Researcher: This site mixes exposed leucines on strands with a helix where alanines sit among charged residues, so a binder must accommodate greasy and polar groups side by side. The target is an HPr-rel-A system PqqD family peptide chaperone from Sphingomonadales.

Target sequence: MNGQSDRVAAAGEPVWHGPGAGRLRLEPLDTLTIAYDRTSGQTHLLAPPLPELLDLLAAGPATGAALVARMAEQFDLGDQDVPSLVAERLAELTAMGLVERR

Starting nanobody: QVQLQESGGGLVQPGGSLRLSCAASGFTFSDYIMYWVRQAPEKGLEWVSTIFYDGSTAYYKDSVKGRFTVSRDNAKNTLYLQMNSLKPEDAAQYYCARHTDDPLKDIYRGQGTQVTVSS

Predicted structure:
């Protein structure tokens, strides 16, 4: 590759990181999950699959492609556009301050 | 002291529209992310929409994207949900909600407003 190529474009999707262990207190509320963030003091309402994505990231950082593969394995998502679903949900978690990409 | 009061529900035909309002008092409205949630008799509480502090960022349950629009008027302490192209599956009691500052408490929500969609 010449020096003008961005290594990110050739090698990698962003790697997503969840909150650190013990940061969130999760409480069920019917079909939703209440997530209390001890760092910010904020409480968020998480609809599926937001808690599931956080669980996957609790096992370690992952690329978007890895999250897509794991979500498709764990759930019957039918003919949904799983990459778009995961991307939108990660953007939502980012806006809540609960995940970040590096 | 936190008070949330929903209004604007009613009976509409499929394909119809409603605009819900939520009057907020007892807190600094603009400091909080606000939520719309709903509950049908045979289902648990279901998330509908999230809107951030100044209203510039909003998120929606996939089944309502393109049909529902959440907005807020921080000068009037009011949250709105514009619901278009209503379907029978949208029938529910709708609540606006705010997070709590106490990790041992549930969310704040009002008494709700009923949306009924009949053919």
């Amino acid at each position: 590759m010449n020096g003008q190529s961005d290594r990110v474009a050739a090698a990698g999707e962003p790697v997503w990181h969840g909150p650190g262990a013990g940061r969130l207190r999760l409480e069920p509320l019917d079909t939703l999950t209440i997530a209390y963030d001890r760092t910010s003091g904020q409480t968020h309402l998480l609809a599926p699959p937001l808690p599931e994505l956080l669980d996957l990231l609790a096992a370690g950082p992952a690329t978007g492609a890895a999250l897509v593969a794991r979500m498709a394995e764990q759930f019957d998502l039918g003919d949904q556009d799983v990459p778009s679903l995961v991307a939108e949900r990660l953007a939502e978690l980012t806006a809540m301050g609960l995940v970040e990409r590096r | 002291q936190v008070q949330l009061q929903e209004s604007g529900g009613g009976l509409v035909q499929p394909g119809g529209s409603l605009r819900l309002s939520c009057a907020a008092s007892g807190f600094t409205f603009s400091d909080y992310i606000m939520y719309w949630v709903r509950q049908a008799p045979e289902k648990g509480l279901e998330w509908v929409s999230t809107i951030f502090y100044d209203g510039s960022t909003a998120y929606y349950k996939d089944s309502v994207k393109g049909r529902f629009t959440v907005s807020r008027d921080n000068a009037k302490n009011t949250l709105y949900l514009q619901m278009n192209s209503l379907k029978p599956e949208d029938a529910a009691q709708y609540y606006c909600a705010r997070h709590t500052d106490d990790p041992l408490k549930d969310i704040y929500r009002g008494q709700g407003t009923q949306v009924t969609v009949s053919s």

Modeller: All structures and outcomes here are computed, and none has experimental confirmation. Numbering runs sequentially along each chain, without an antibody scheme. Each variant is compared with the parent sequence, the best design so far.

Researcher: Explain briefly how Ile107Ala, in the binder's CDR3, changes binding.

Modeller: It sharply erodes predicted binding. Ile107 rests against target Leu29 and Leu45, whereas the alanine variant cannot be placed reliably. A methyl group is probably too small to cover that hydrophobic patch.

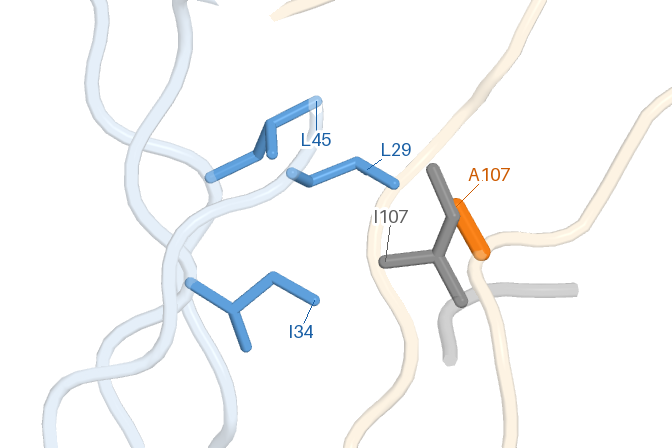
Ile107Ala near target Leu29, Ile34 and Leu45, with the old side chain gray, the new one orange and target residues blue. Throughout, dashed lines are the polar contacts of just the one model drawn; the description keeps to bonds found in a majority of the models.

Researcher: Does Phe52Thr, in CDR2, bind better or worse than the parent sequence?

Modeller: Worse; predicted binding drops. Phe52 lies against Ala95 on the target helix, and threonine leaves the binding arrangement uncertain. Its short, partly polar side chain may not reach the alanine.

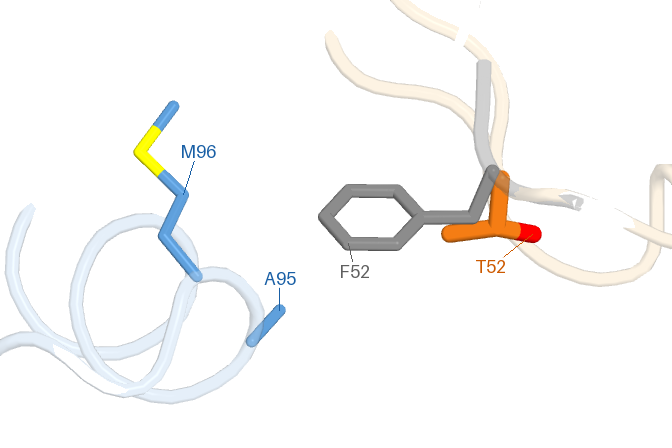
Phe52Thr, superimposed on the parent's pose, with target Ala95 and Met96.

Researcher: Is binding lost with Tyr59Phe, also in CDR2?

Modeller: No, a large gain is predicted, and this becomes the parent sequence. Tyrosine contacts only target Glu92, while phenylalanine also meets Ala91 and Ala95. Removing the hydroxyl, which is costly to bury, plausibly lets the ring settle against these small nonpolar residues.

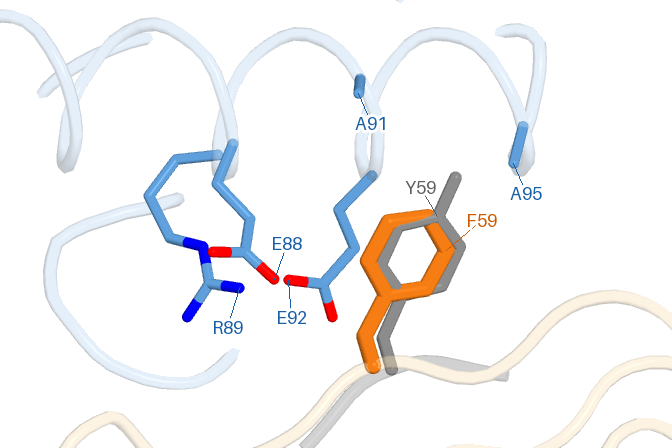
Tyr59Phe with target Glu88, Arg89, Ala91, Glu92 and Ala95.

Researcher: Does Phe52Arg improve recognition of the target?

Modeller: No, modelled recognition worsens greatly. Phe52 now touches target Ala95 and Met96, but arginine yields no dependable complex. A charged group seems poorly suited to that nonpolar surface.

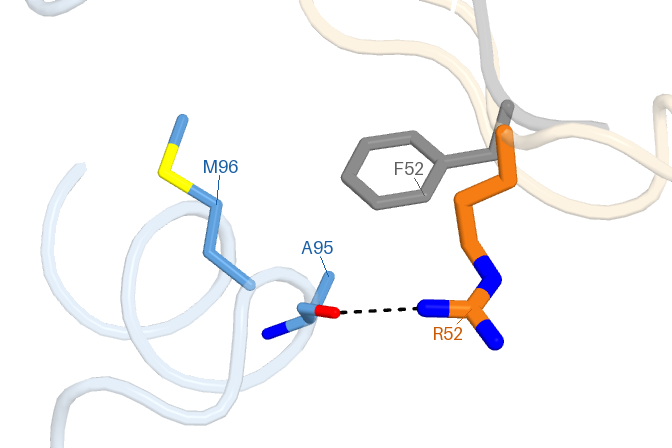
Phe52Arg with target Ala95 and Met96.

Researcher: How do Ile33Lys in CDR1 and Leu104Arg in CDR3 together change binding?

Modeller: They boost predicted binding, and both carry forward. Ile33 only grazes target His44, whereas lysine hydrogen-bonds to it. Leu104 contacts target Arg25 and Glu27; arginine keeps only Arg25, bringing like charges close. Binder Thr100 also gains a backbone hydrogen bond to target Thr43, and binder Pro103 meets Arg25. The new bonds may outweigh the repulsion, but neither substitution can be credited alone.

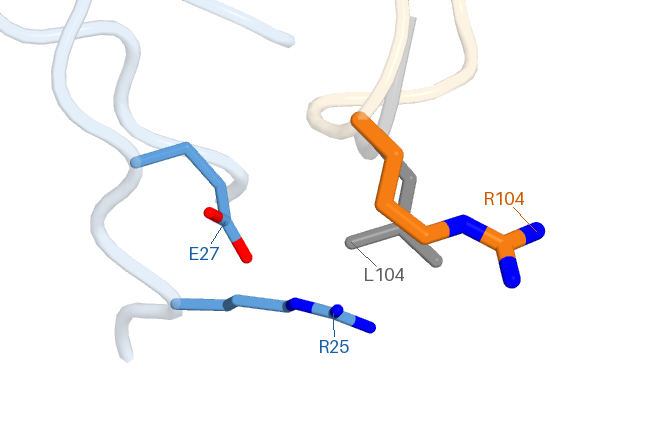
Leu104Arg with target Arg25 and Glu27.

Researcher: I'm deciding whether to order His99Asn, in CDR3. Does it bind better or worse?

Modeller: Better; computed binding improves, and Asn99 joins the parent sequence. Histidine touches target Thr43. Asparagine keeps that contact, hydrogen-bonds to the Thr43 backbone and reaches target His44, suggesting that engaging more of this strand helps.

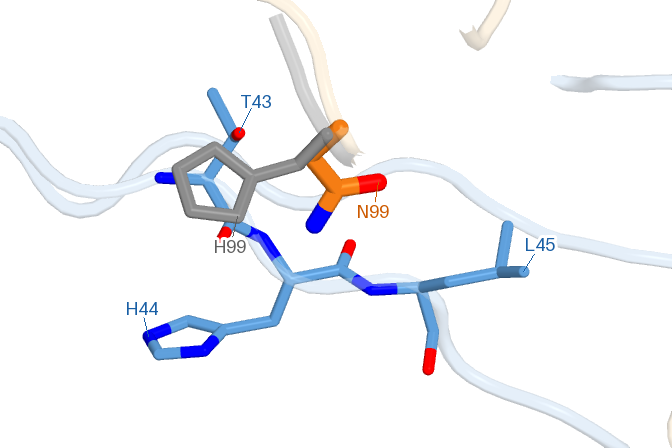
His99Asn with target Thr43, His44 and Leu45.

Researcher: Is binding lost with Ile107Met?

Modeller: No, it's predicted to be about the same, and isoleucine stays. Packing against target Leu29 gives way to glancing contacts with target Leu29 and Leu45. Binder Thr100 gains hydrogen bonds to target Thr43. Binder Arg104 loses its like-charge encounter with target Arg25, while binder Lys65 gains one with target Arg89. These shifts may cancel.

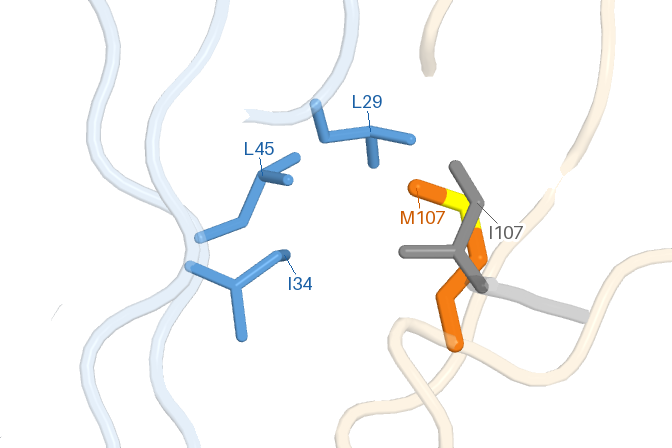
Ile107Met with target Leu29, Ile34 and Leu45.

Researcher: Does Tyr35His, in CDR1, confer improved recognition?

Modeller: No, predicted recognition is far worse. Tyr35 both leans on target Leu45 and hydrogen-bonds to its backbone; with histidine, the binder has no reliable placement. The shorter ring probably cannot do both jobs.

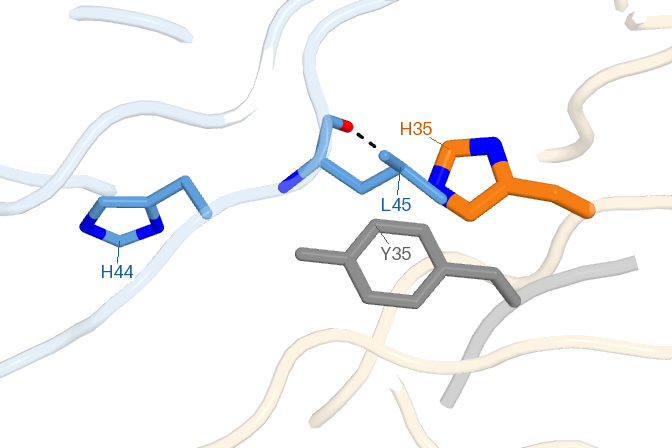
Tyr35His with target His44 and Leu45.

Researcher: Explain what Phe59Leu, combined with Thr100Leu in CDR3, does to binding.

Modeller: The pair severely erodes modelled binding. Phe59 spans target Ala91, Glu92 and Ala95, but leucine retains only Glu92. In the binder framework, Trp47 loses Glu92 and Lys65 approaches target Arg89. Thr100 only brushes target Thr43, while Leu100 makes a backbone hydrogen bond to it. Lost helix packing is a likely cause, though the two substitutions aren't separated.

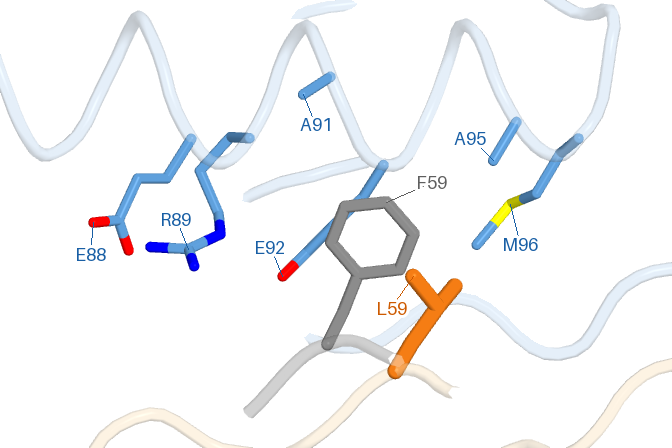
Phe59Leu with target Glu88, Arg89, Ala91, Glu92, Ala95 and Met96.

Researcher: Would Tyr35Leu bind better or worse than the parent sequence?

Modeller: Much worse; expected binding drops steeply. Leucine still contacts target Leu45 but cannot supply tyrosine's hydrogen bond to the backbone. Together with histidine, this suggests the position needs both tyrosine's reach and its hydroxyl.

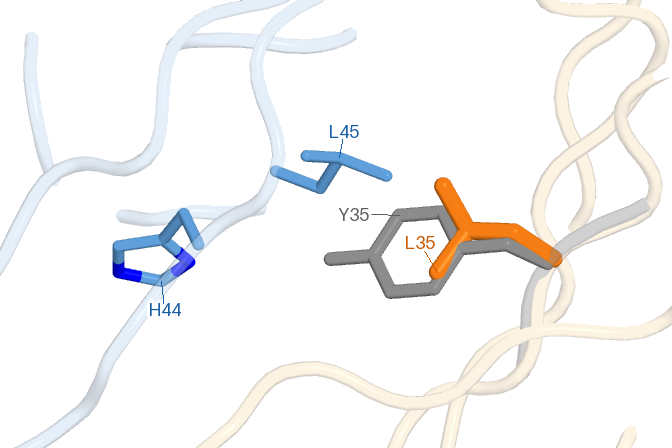
Tyr35Leu with target His44 and Leu45.

Researcher: Is binding lost with Phe59Met?

Modeller: Yes, predicted binding declines greatly. Methionine keeps target Glu92 and picks up Met96, but gives up Ala91 and Ala95. Again binder Trp47 loses Glu92, and binder Lys65 nears the like-charged target Arg89. A flexible chain apparently cannot replace a flat ring here.

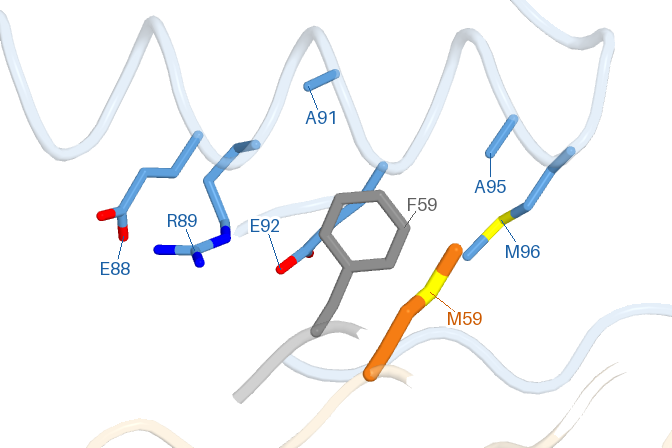
Phe59Met with target Glu88, Arg89, Ala91, Glu92, Ala95 and Met96.

Researcher: Does Phe59Arg improve recognition?

Modeller: No, computed recognition worsens sharply. Where phenylalanine covers target Ala91, Glu92 and Ala95, arginine gives no trustworthy arrangement. Despite the nearby glutamates, this spot seems to favor nonpolar packing over a complementary charge.

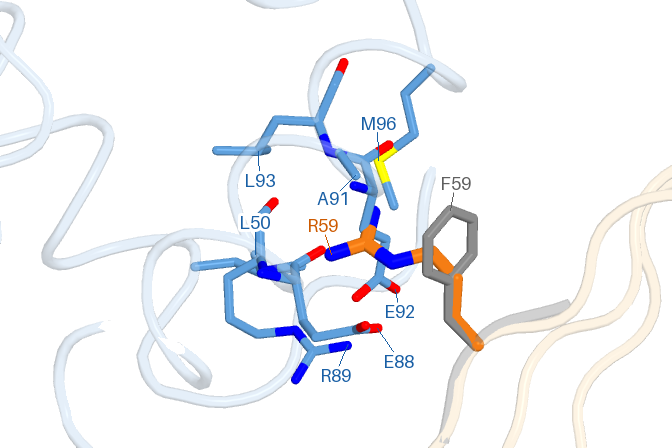
Phe59Arg, superimposed on the parent's pose, with target residues including Glu88, Arg89, Ala91, Glu92 and Met96.

Researcher: How does Asn99Leu change binding?

Modeller: It boosts predicted binding and enters the parent sequence. Leucine gives up asparagine's hydrogen bond but keeps contact with target Thr43 and His44 and adds target Leu45. Binder Lys33 now bonds to the Thr43 backbone, while binder Pro103 and Arg104 meet target Ile34 and Glu27, respectively. Broader packing probably pays, with lysine taking over the polar role.

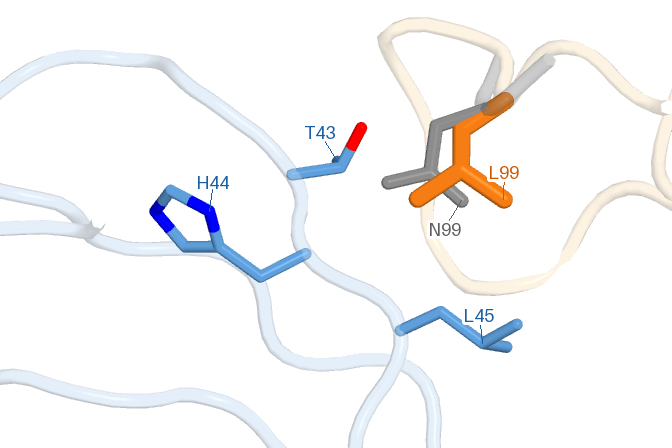
Asn99Leu with target Thr43, His44 and Leu45.

Researcher: Should I expect better or worse binding from Phe52Ile?

Modeller: Worse; modelled binding drops. Phenylalanine reaches target Ala95, while isoleucine holds no consistent contact. Binder Leu45 also loses target Leu29, and binder Trp47 loses target Leu32. Hydrophobicity without the ring's reach appears insufficient.

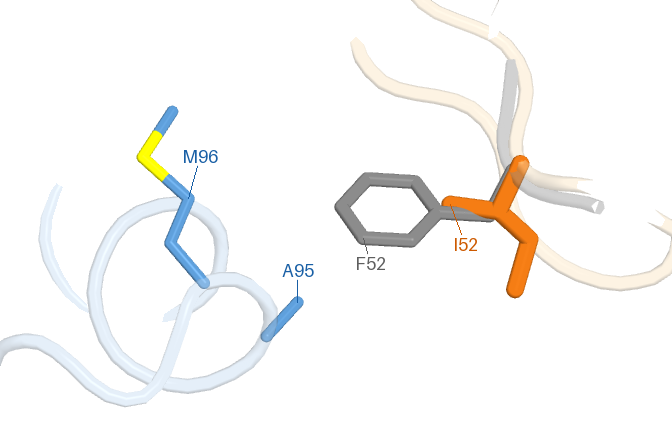
Phe52Ile with target Ala95 and Met96.

Researcher: Is binding lost with Lys33Gln?

Modeller: Yes, predicted binding declines. Lysine hydrogen-bonds to target His44 and the Thr43 backbone, but glutamine finds no lasting partner. Binder Tyr35 also loses its bond to the backbone of target Leu45. Lysine's length, charge or both may support this network.

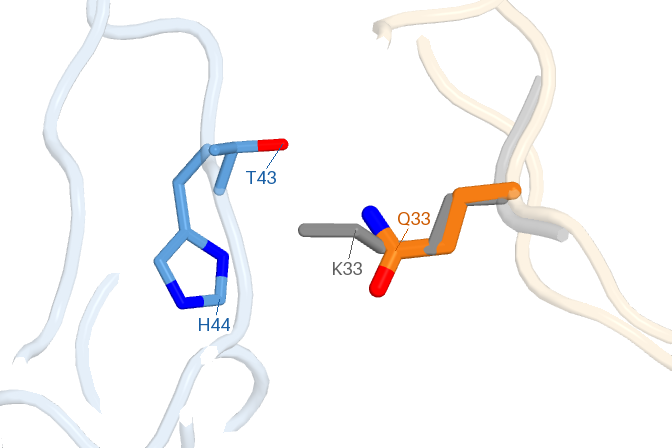
Lys33Gln with target Thr43 and His44.

Researcher: Does Ile107Met improve recognition in the current parent sequence?

Modeller: No; predicted recognition is essentially unaffected, so isoleucine remains. Methionine keeps target Leu29 and adds target Leu45. Binder Tyr53 gains a hydrogen bond to target Gln42 and binder Leu99 meets target Ile34, but binder Leu45 loses Leu29. The extra contacts don't explain the tie; either sizeable hydrophobic side chain seems adequate.

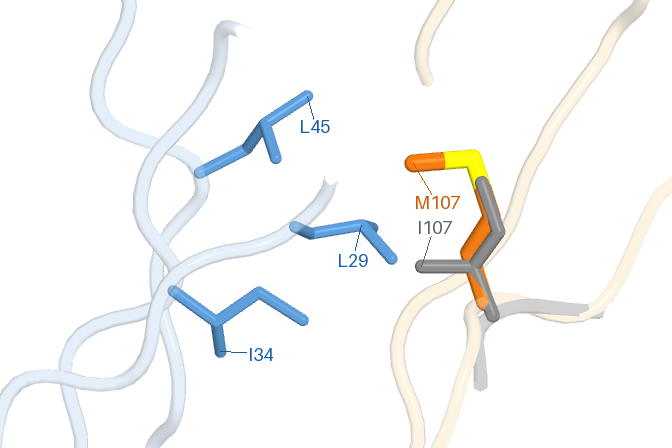
Ile107Met with target Leu29, Ile34 and Leu45.

Researcher: Which design ranks best overall?

Modeller: The one carrying Ile33Lys, Tyr59Phe, His99Leu and Leu104Arg relative to the start. Its predicted binding is far better, and its interface is modelled confidently.

Final sequence: QVQLQESGGGLVQPGGSLRLSCAASGFTFSDYKMYWVRQAPEKGLEWVSTIFYDGSTAFYKDSVKGRFTVSRDNAKNTLYLQMNSLKPEDAAQYYCARLTDDPRKDIYRGQGTQVTVSS

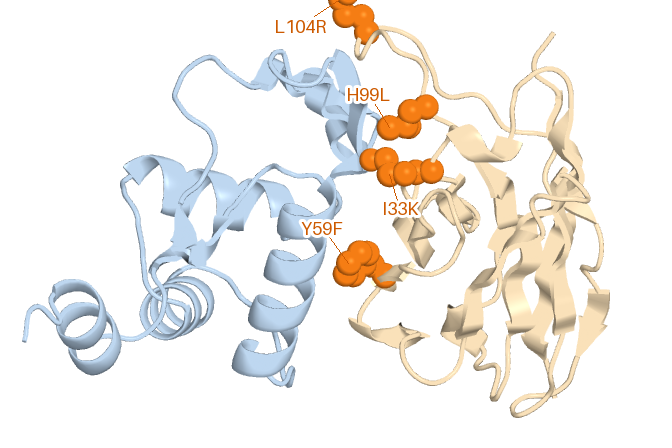
The whole final complex, with the target pale blue, the binder pale orange and side chains that differ from the start as orange spheres.

Researcher: What does this target want from a binder?

Modeller: Against the target helix, the predictions favor phenylalanines at binder positions 52 and 59, covering the alanines. Along the target strand from Thr43 to Leu45, they favor long hydrogen-bond donors, binder Lys33 and Tyr35, beside a nonpolar Leu99. Near target Leu29, position 107 accepts isoleucine or methionine. Binder Leu45, Trp47 and Pro103 add broad packing but are never varied, and Arg104's own contribution is unresolved.

The predictions disfavor arginine or other nonaromatic replacements at 52 and 59, a hydroxyl on the ring at 59, shorter side chains at 33 or 35, and shrinking 107 to alanine.